# Antibody replacements against a Gordonia toxin component

The binder, an antibody Fv, covered a mostly helical surface of a toxin-antitoxin system toxin component from Gordonia, where leucines and alanines lay among charged residues beside a hydrophobic stretch of strand. All structures and binding effects were predicted from modelled interfaces, not measured.

Target sequence: MLIDWSSEFDDFLTRLEESAAAGNAVDRLRLDLLLAELQVLADLEEPPVVESATLKRVRQSKRYVVWRVSHPYREGVAVRLIVWFPDDAHVVVALFSGDKARMGDVFYDSVGPRADVAIEAWKRQTETERGEG

Starting Fv: VH: EVQLQESGPSLVKPSQTLSLTCSVTGDSARFYIWSWIRKFPGNKLEYMGYIFVKGTTVYHPSLKSRISITRDTSKNQHYLQLSSVTTEDTATYYCANLNSGYWGEGTLVTVSA VL: DIVLTQSPATLSVTPGDSVSLSCRASQSVGEDLHWYQQKSHESPRLLIKYATERMSGIPSRFSGSGSGTDFTLSINSVETEDFGMYFCQQSGDPPHTFGGGTKLEIK

Structure prediction before any mutation:
């Protein structure tokens, strides 16, 4: 599937890569996990219907059907993506966590409403870039 | 399924620059970290370096003064340049994806006068 | 650089035997140790990543164990297609390095 994301996510990926290249072992592991998560999305033929080992439904979402991308457990490291499938060919990274090893406690607070807001913002920017809205 | 293919000259003269291309085909490979590895006569493998998704490179310290790894994302290609080659650079050269363990078929490069 | 020492250098076995291949690191690499197979006239194939995680499509007769400095690749009931070279590779400390390999050959 084709993956879209924000400039904030693009900057996050760049900074993580630079840190890993400078020899930061934790950030290298974060980068490896993030790239594996993105590759799972790229390899999808169609949006998920049911949960799998790698894609879990976020039940707190109210307006949009959103999914969490899972990675194998690694102690002290977590990389989280919340994604939305606008159509059969595309997936959008709605939320991501780039914080330190404590990402889970802040990231999960109000994740459903936050994903809805991020998707609405993405939709507005996509319309502006196409020149139709 | 991702496929990797190395291409370039099989014979290079000493002191010249060895230039190889890795062409990536098949499914999306956008999120792969690409590396170059060489296998010397006698089955010794050497990790030469790699290029990250955003273009940052990491090189083996012993090669840093004469290696360059670059990419052209529009062509889905990665490039190796190794300057000032000697007969000791004779090896089979592979491109590979660091995360998935996909390797190309390899290309033998002989450095000889 | 982390030196990976593989032993034995050559292992001669009959199909159906079970074997263990050793890889020892000069300093701890945690679990950042990976196993490759290379058959004659083929490219290396990743078998096990992070010491124990078997790659998709790799037969269950292959398994990996160990952490820190001592690692083992086990093959239960060797099959004729398993003969070839086996390499370990570490990613715990740059530059990434390979072991010298173990040749698994028919007796």
């Amino acid at each position: 599937m084709l993956i879209d994301w924000s400039s904030e996510f693009d900057d996050f990926l760049t900074r993580l890569e630079e840190s890993a290249a400078a020899g930061n072992a934790v950030d290298r592991l974060r980068l490896d996990l993030l790239l594996a998560e993105l590759q799972v999305l790229a390899d999808l033929e169609e949006p998920p219907v049911v949960e799998s080992a790698t894609l879990k439904r976020v039940r707190q979402s109210k307006r949009y059907v959103v999914w969490r991308v899972s990675h194998p457990y690694r102690e002290g490291v977590a990389v989280r993506l919340i994604v939305w499938f606008p159509d059969d060919a595309h997936v959008v990274v709605a939320l991501f966590s780039g914080d330190k090893a404590r990402m889970g406690d802040v990231f999960y607070d109000s994740v459903g409403p936050r994903a809805d807001v991020a998707i609405e913002a993405w939709k507005r920017q996509t319309e502006t870039e196409r020149g139709e809205g | 399924e991702v496929q990797l293919q190395e291409s370039g000259p099989s014979l290079v003269k000493p002191s010249q620059t060895l230039s190889l291309t890795c062409s990536v085909t098949g499914d999306s490979a956008r999120f792969y970290i690409w590396s170059w590895i060489r296998k010397f006569p006698g089955n010794k493998l050497e990790y030469m370096g790699y290029i990250f998704v955003k273009g940052t490179t990491v090189y083996h310290p012993s090669l840093k003064s004469r290696i360059s790894i670059t990419r052209d994302t529009s062509k889905n290609q990665h490039y190796l340049q190794l300057s000032s080659v000697t007969t000791e650079d004779t090896a089979t050269y592979y491109c590979a994806n660091l995360n998935s363990g996909y390797w190309g078929e390899g290309t033998l490069v002989t450095v000889s006068a | 650089d982390i030196v990976l020492t593989q032993s034995p250098a050559t292992l001669s076995v009959t199909p159906g035997d079970s074997v263990s291949l050793s890889c020892r690191a000069s300093q701890s690499v945690g679990e950042d140790l990976h196993w490759y197979q290379q058959k004659s006239h083929e490219s290396p194939r990743l078998l096990i990543k992070y010491a124990t995680e078997r790659m998709s499509g790799i037969p269950s007769r292959f398994s990996g164990s160990g952490s820190g400095t001592d690692f083992t690749l086990s093959i239960n009931s060797v099959e004729t297609e398993d003969f070839g070279m086996y390499f370990c590779q570490q990613s715990g400390d740059p530059p990434h390095t390979f072991g010298g390999g173990t040749k698994l050959e028919i007796k």

Numbering is sequential along each chain rather than by an antibody scheme. Initially, heavy-chain F31 in CDR-H1 rested against target I3, W5, L38 and A42, while CDR-H2 gathered around target E17. Each mutant was built on the template, meaning the best design so far.

## Heavy-chain K54T and G55N

Predicted binding for the K54T/G55N mutant showed a large loss relative to the template. In CDR-H2, K54 had formed a salt bridge with target D10 and a backbone hydrogen bond to target E17, which G55 grazed. The mutant could not be placed reliably, leaving the cause unresolved.

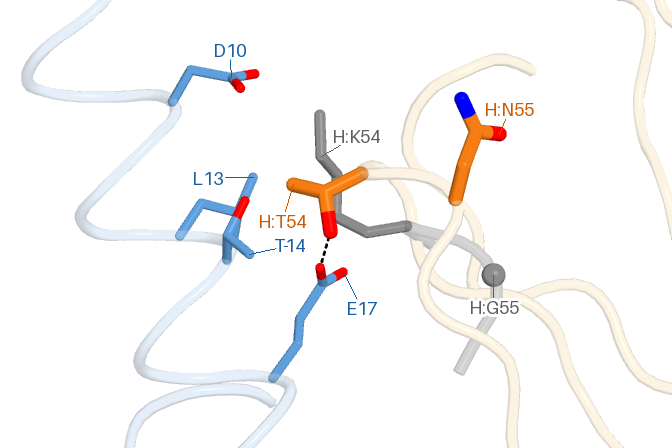
Heavy-chain K54T and G55N near target D10, L13, T14 and E17, with old side chains gray, new ones orange and target residues blue. Here and below, any dashes link polar atoms that lie close in one sampled model; the text counts only contacts that most of the models share.

## Light-chain D32F and D93S

D32F and D93S, placed in the template, shifted predicted binding favorably. Neither aspartate had made steady contact, nor did S93 in CDR-L3. In CDR-L1, however, F32 settled against target A25 and L29, and light-chain Y50 also reached L29. Covering this nonpolar patch plausibly helped, although neither replacement was tested alone. Both were carried forward.

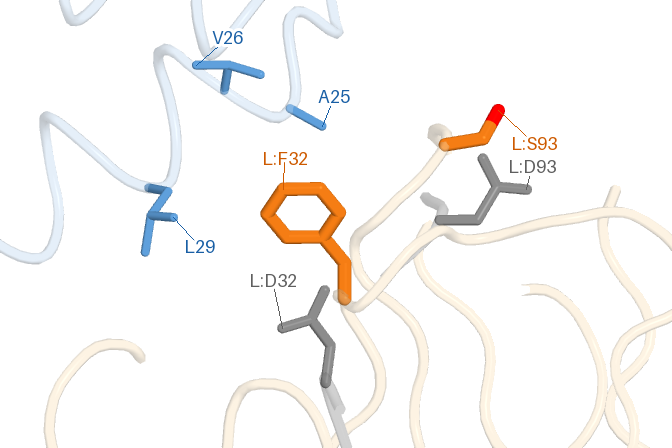
Light-chain D32F and D93S with target A25, V26 and L29.

## Heavy-chain Y32N and light-chain E53D

Versus the template, the Y32N/E53D mutant was predicted to bind about equally well, and it was not adopted. Heavy-chain N32 only brushed target Q39, where tyrosine had packed. In CDR-L2, the shorter acid kept the salt bridge to target R74, and light-chain K49 gained one with target D32, perhaps offsetting lost packing.

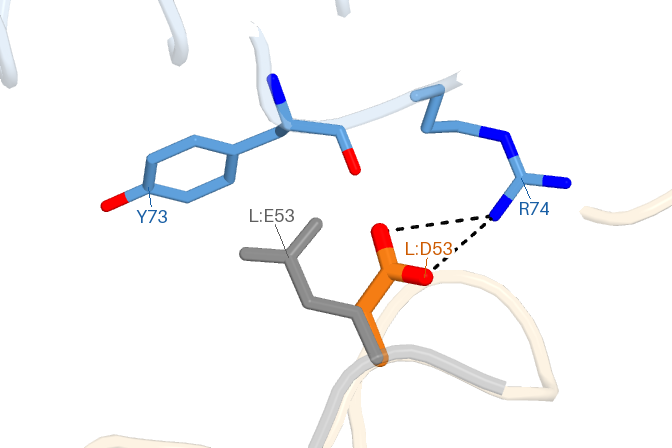
Light-chain E53D with target Y73 and R74.

## Heavy-chain F52D and G55W

F52D with G55W was predicted to reduce affinity sharply compared with the template. In CDR-H2, F52 had lain against target E17, A20, A21, R28 and L31. No dependable pose emerged, but an acid near E17 or bulk in place of glycine could each have been disruptive.

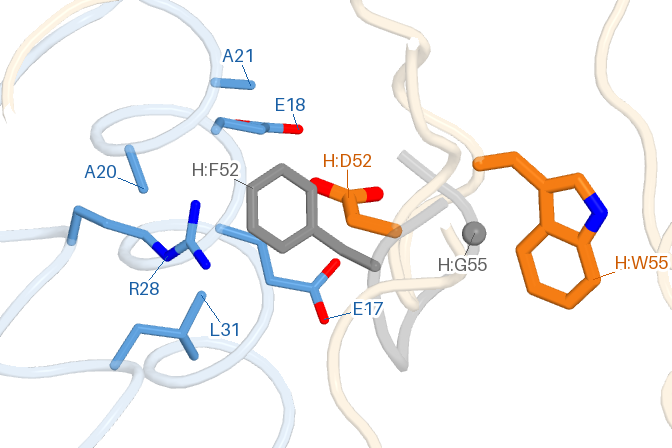
Heavy-chain F52D and G55W, laid onto the template's pose, with target E17, A20, A21, R28 and L31.

## Heavy-chain F31L and K54S

For the F31L/K54S mutant, computed binding fell far below the template's. Leucine retained target I3 and L38 but lost W5, L35 and A42. Serine hydrogen-bonded to target E17 but gave up the D10 salt bridge. Poorer hydrophobic coverage was a likely contributor, though the two effects were not separated.

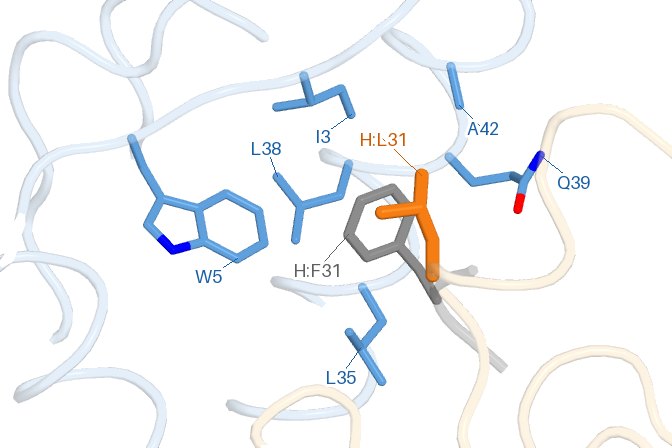
Heavy-chain F31L with target I3, W5, L35, L38 and A42.

## Heavy-chain Y32F and F52W

Introducing Y32F and F52W into the template shifted modelled binding unfavorably. Lacking the hydroxyl, heavy-chain F32 merely skimmed target Q39 and A42. In a shifted pose, W52 hydrogen-bonded to target E17 and reached L13 and L35, but left A20, A21 and R28. The larger ring may have fitted the original seat poorly.

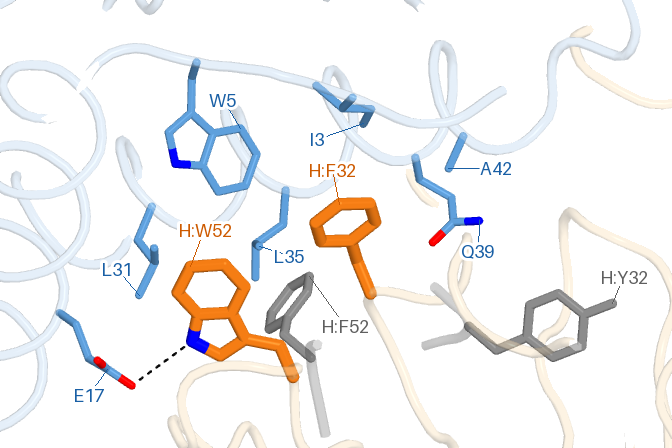
Heavy-chain F52W and Y32F with target E17, L31, L35 and Q39, the old binder laid onto the new pose.

## Heavy-chain F52K and L98I

Against the template, the F52K/L98I mutant was expected to be much the weaker binder. F52 and the CDR-H3 residue L98 had both leaned on target R28. Lysine plausibly substituted badly for a ring beside that arginine, but no trustworthy pose was available to check this.

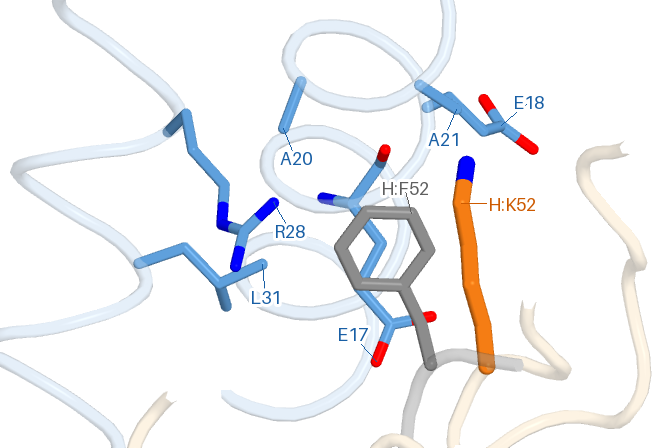
Heavy-chain F52K, laid onto the template's pose, with target E17, A20, A21, R28 and L31.

## Heavy-chain I33L and V58F

I33L with V58F was predicted to lower affinity relative to the template. In CDR-H1, L33 still met target L35. In CDR-H2, F58 scarcely reached target A21, where valine had fitted, while heavy-chain T56 gained packing against target E17. These modest changes did not clearly explain the loss.

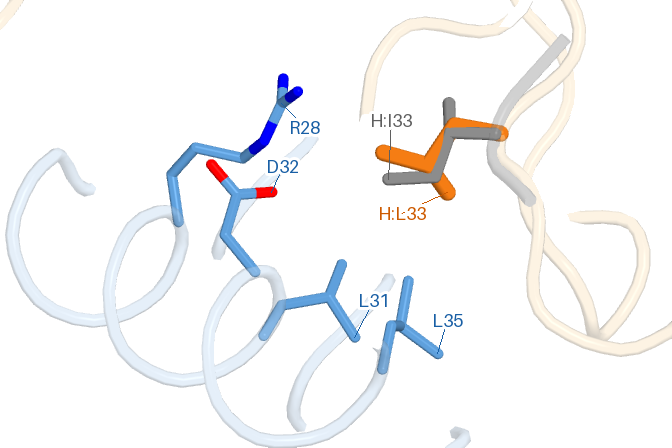
Heavy-chain I33L with target R28, L31, D32 and L35.

## Heavy-chain F52K and V53Y

Modelled binding for the F52K/V53Y mutant came out far below the template's. V53 had touched target L35 and made a backbone hydrogen bond to target E17. Enlarging it while removing the neighboring ring may have upset CDR-H2, although the mutant's placement remained uncertain.

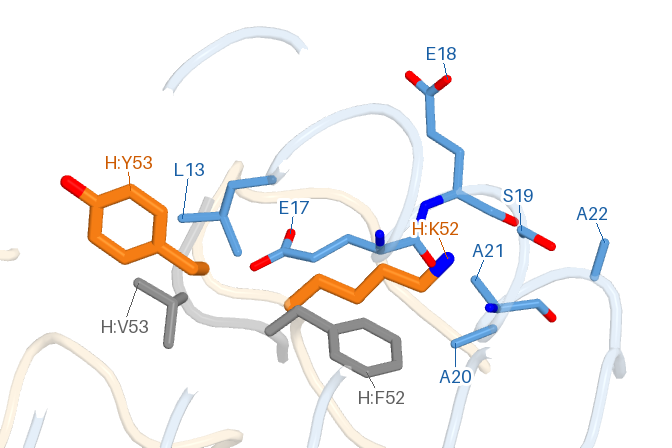
Heavy-chain F52K and V53Y, laid onto the template's pose, with target L13, E17, A20 and A21.

## Heavy-chain F31S and light-chain F32L

F31S and F32L, placed in the template, moved predicted binding steeply downward. The Fv adopted a different pose, with heavy-chain S31 making no lasting contact and light-chain L32 meeting target P72 instead of A25 and L29. Removing rings from separate hydrophobic patches probably cost the binder its anchoring.

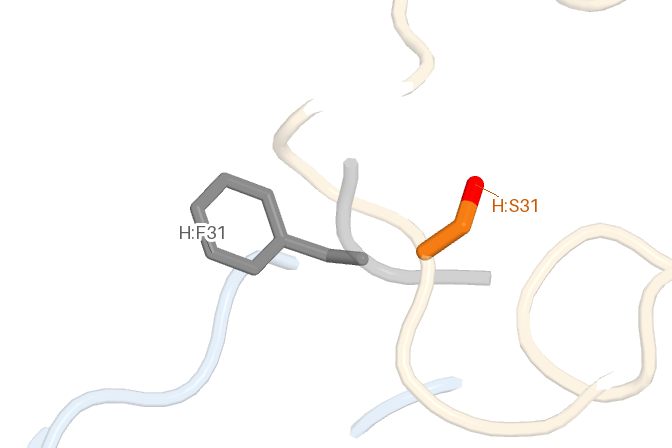
Heavy-chain F31S, the old binder laid onto the new pose, with no target residue close enough to draw.

## Heavy-chain F31I and F52E

Versus the template, the F31I/F52E mutant was predicted to be a far weaker binder. The pose shifted, and isoleucine held target I3 and W5 but lost L35, L38 and A42. E52 touched target L35 but brought its negative charge close to E17. Repulsion and reduced packing could both have contributed.

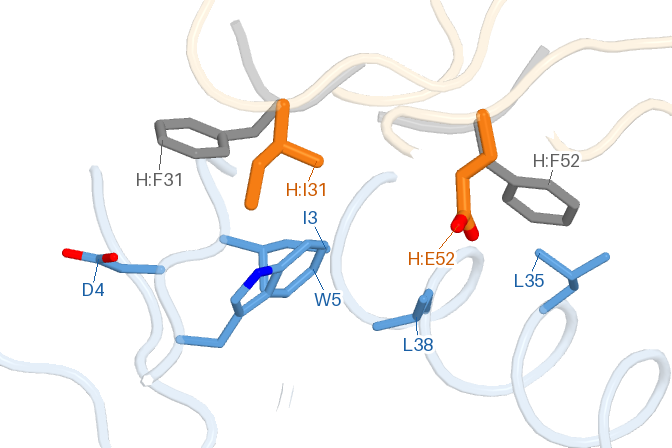
Heavy-chain F31I and F52E with target I3, W5, L35 and L38, the old binder laid onto the new pose.

## Heavy-chain L98S and light-chain G92L

L98S with G92L was predicted to roughly preserve affinity, and the template stayed. Serine kept only a glancing contact with target R28, while L92 in CDR-L3 merely grazed target G23 and A25. Both positions appeared peripheral, unless their effects cancelled.

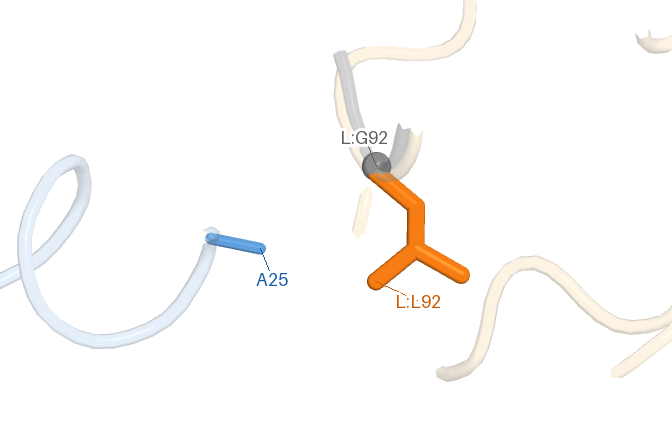
Light-chain G92L with target A25.

## Heavy-chain F52T and L98Y

Computed binding for the F52T/L98Y mutant showed a large loss against the template. The binder sat differently, with T52 against target L35 and Y98 making no stable contact. Threonine was probably too small to span the surface phenylalanine had covered, though the tyrosine may also have interfered.

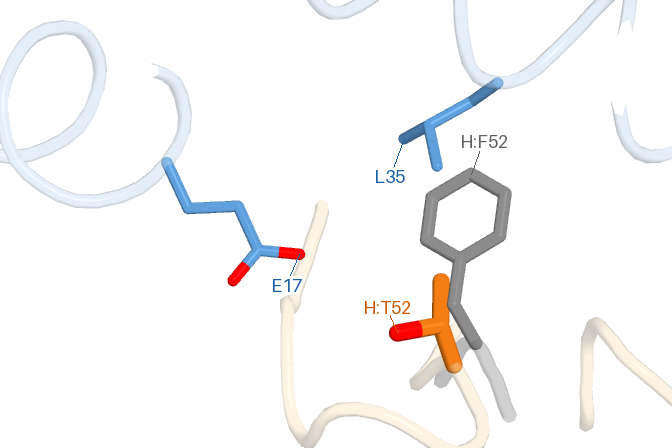
Heavy-chain F52T with target E17 and L35, the old binder laid onto the new pose.

## Heavy-chain T56I and light-chain S91N

Adding T56I and S91N to the template shifted predicted binding favorably. In CDR-H2, I56 packed against target E17 and E18, which threonine had only brushed, perhaps by covering the nonpolar stems of these glutamates. N91 in CDR-L3 came into light contact with target A25. Heavy-chain K54 also gained target T14, and light-chain F32 gained target V26. Both replacements were kept, their separate shares unknown.

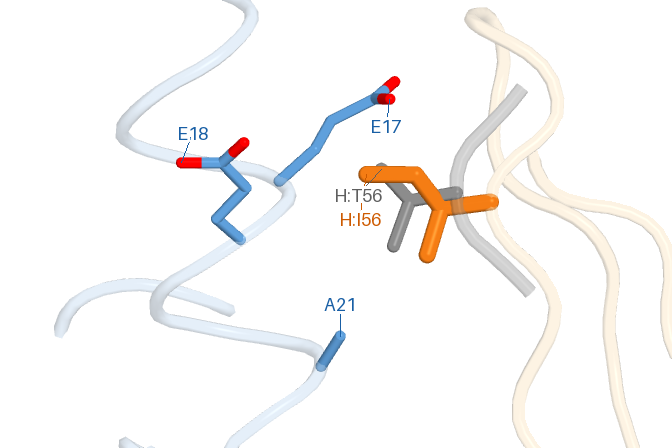
Heavy-chain T56I with target E17, E18 and A21.

## Heavy-chain F52Y and K54T

The F52Y/K54T mutant was expected to bind about as well as the template, which was retained. Y52 kept target E17, A21 and L31, though not A20. T54 lost the salt bridge to target D10 but held L13 and added a hydrogen bond to E17. The bridge therefore seemed dispensable here, casting suspicion on G55N in the earlier pairing, albeit on a different template.

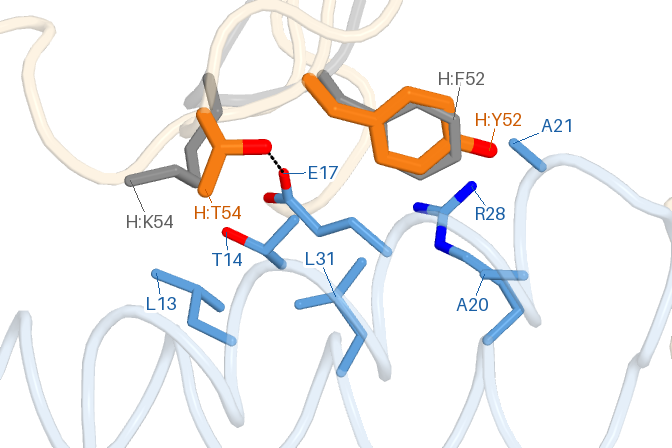
Heavy-chain F52Y and K54T with target L13, E17, A21 and L31.

## Heavy-chain F52Y and light-chain P94K

F52Y with P94K was predicted to reduce affinity greatly compared with the template. Y52 preserved the ring's contacts. In CDR-L3, proline's packing against target G23 gave way to a lysine hydrogen bond with the backbone of target A21, and the pose shifted. Because F52Y had been tolerated alongside K54T, losing the rigid proline was the likelier cause.

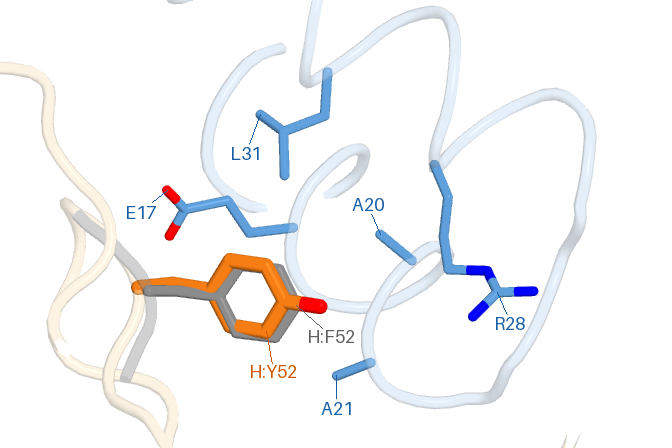
Heavy-chain F52Y with target E17, A20, A21, R28 and L31.

## Heavy-chain Y50D and light-chain N91Q

Predicted binding for the Y50D/N91Q mutant showed a gain over the template. D50 in CDR-H2, like the tyrosine before it, only skirted target R28, while Q91 brushed that arginine as well as A25. Heavy-chain N99 gained a hydrogen bond to target D32, and heavy-chain S28 lost one to target Q39. An acid near R28 may have offered attraction, but the contacts did not settle the explanation. Both replacements were adopted.

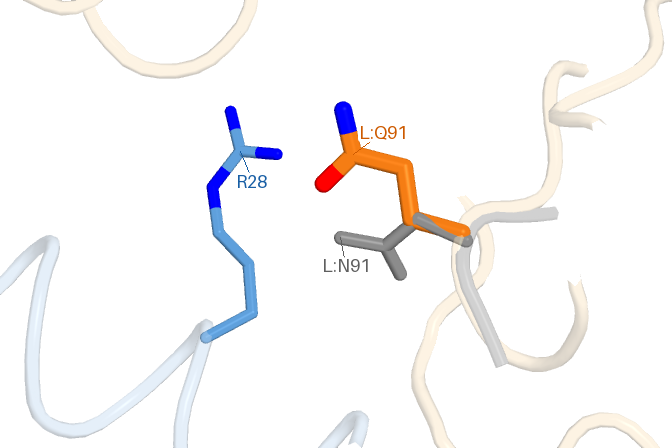
Light-chain N91Q with target R28.

## Heavy-chain Y50D and T56I with light-chain D32F, S91Q and D93S

The best design overall combined these replacements. It had a confidently modelled interface and was predicted to bind far better than the starting Fv.

Final Fv: VH: EVQLQESGPSLVKPSQTLSLTCSVTGDSARFYIWSWIRKFPGNKLEYMGDIFVKGITVYHPSLKSRISITRDTSKNQHYLQLSSVTTEDTATYYCANLNSGYWGEGTLVTVSA VL: DIVLTQSPATLSVTPGDSVSLSCRASQSVGEFLHWYQQKSHESPRLLIKYATERMSGIPSRFSGSGSGTDFTLSINSVETEDFGMYFCQQQGSPPHTFGGGTKLEIK

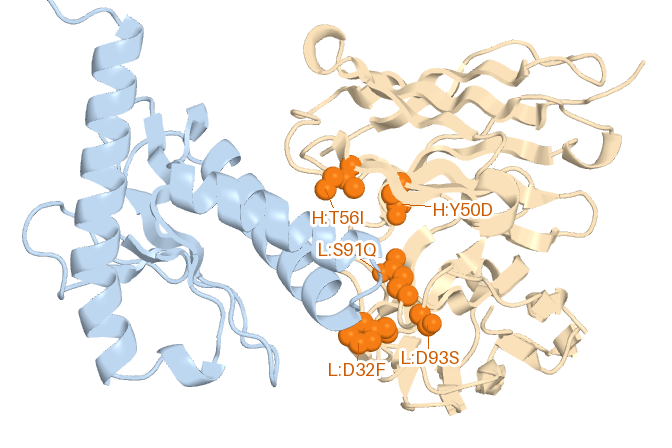
The whole final complex, with the target pale blue, the binder pale orange and side chains that differ from the start as orange spheres.

## What the predictions favored

The predictions favored aromatic rings on the target's hydrophobic patches: heavy-chain F31 against I3, W5, L38 and A42; heavy-chain F52, or possibly tyrosine, against E17, A20, A21 and L31; and light-chain F32 against A25 and L29.

Around them, the preferred design held target E17 through backbone hydrogen bonds from heavy-chain positions 53 and 54 and a nonpolar side chain at 56. It placed an acid at heavy-chain 50 and glutamine at light-chain 91 near target R28, heavy-chain N99 at target D32, and an acid at light-chain 53 opposite target R74.

The predictions argued against nonaromatic residues at heavy-chain 31, against charged, small or oversized ones at heavy-chain 52, and against replacing heavy-chain G55 or light-chain P94. Every replacement was tested in a pair, so these single-position preferences remained inferences.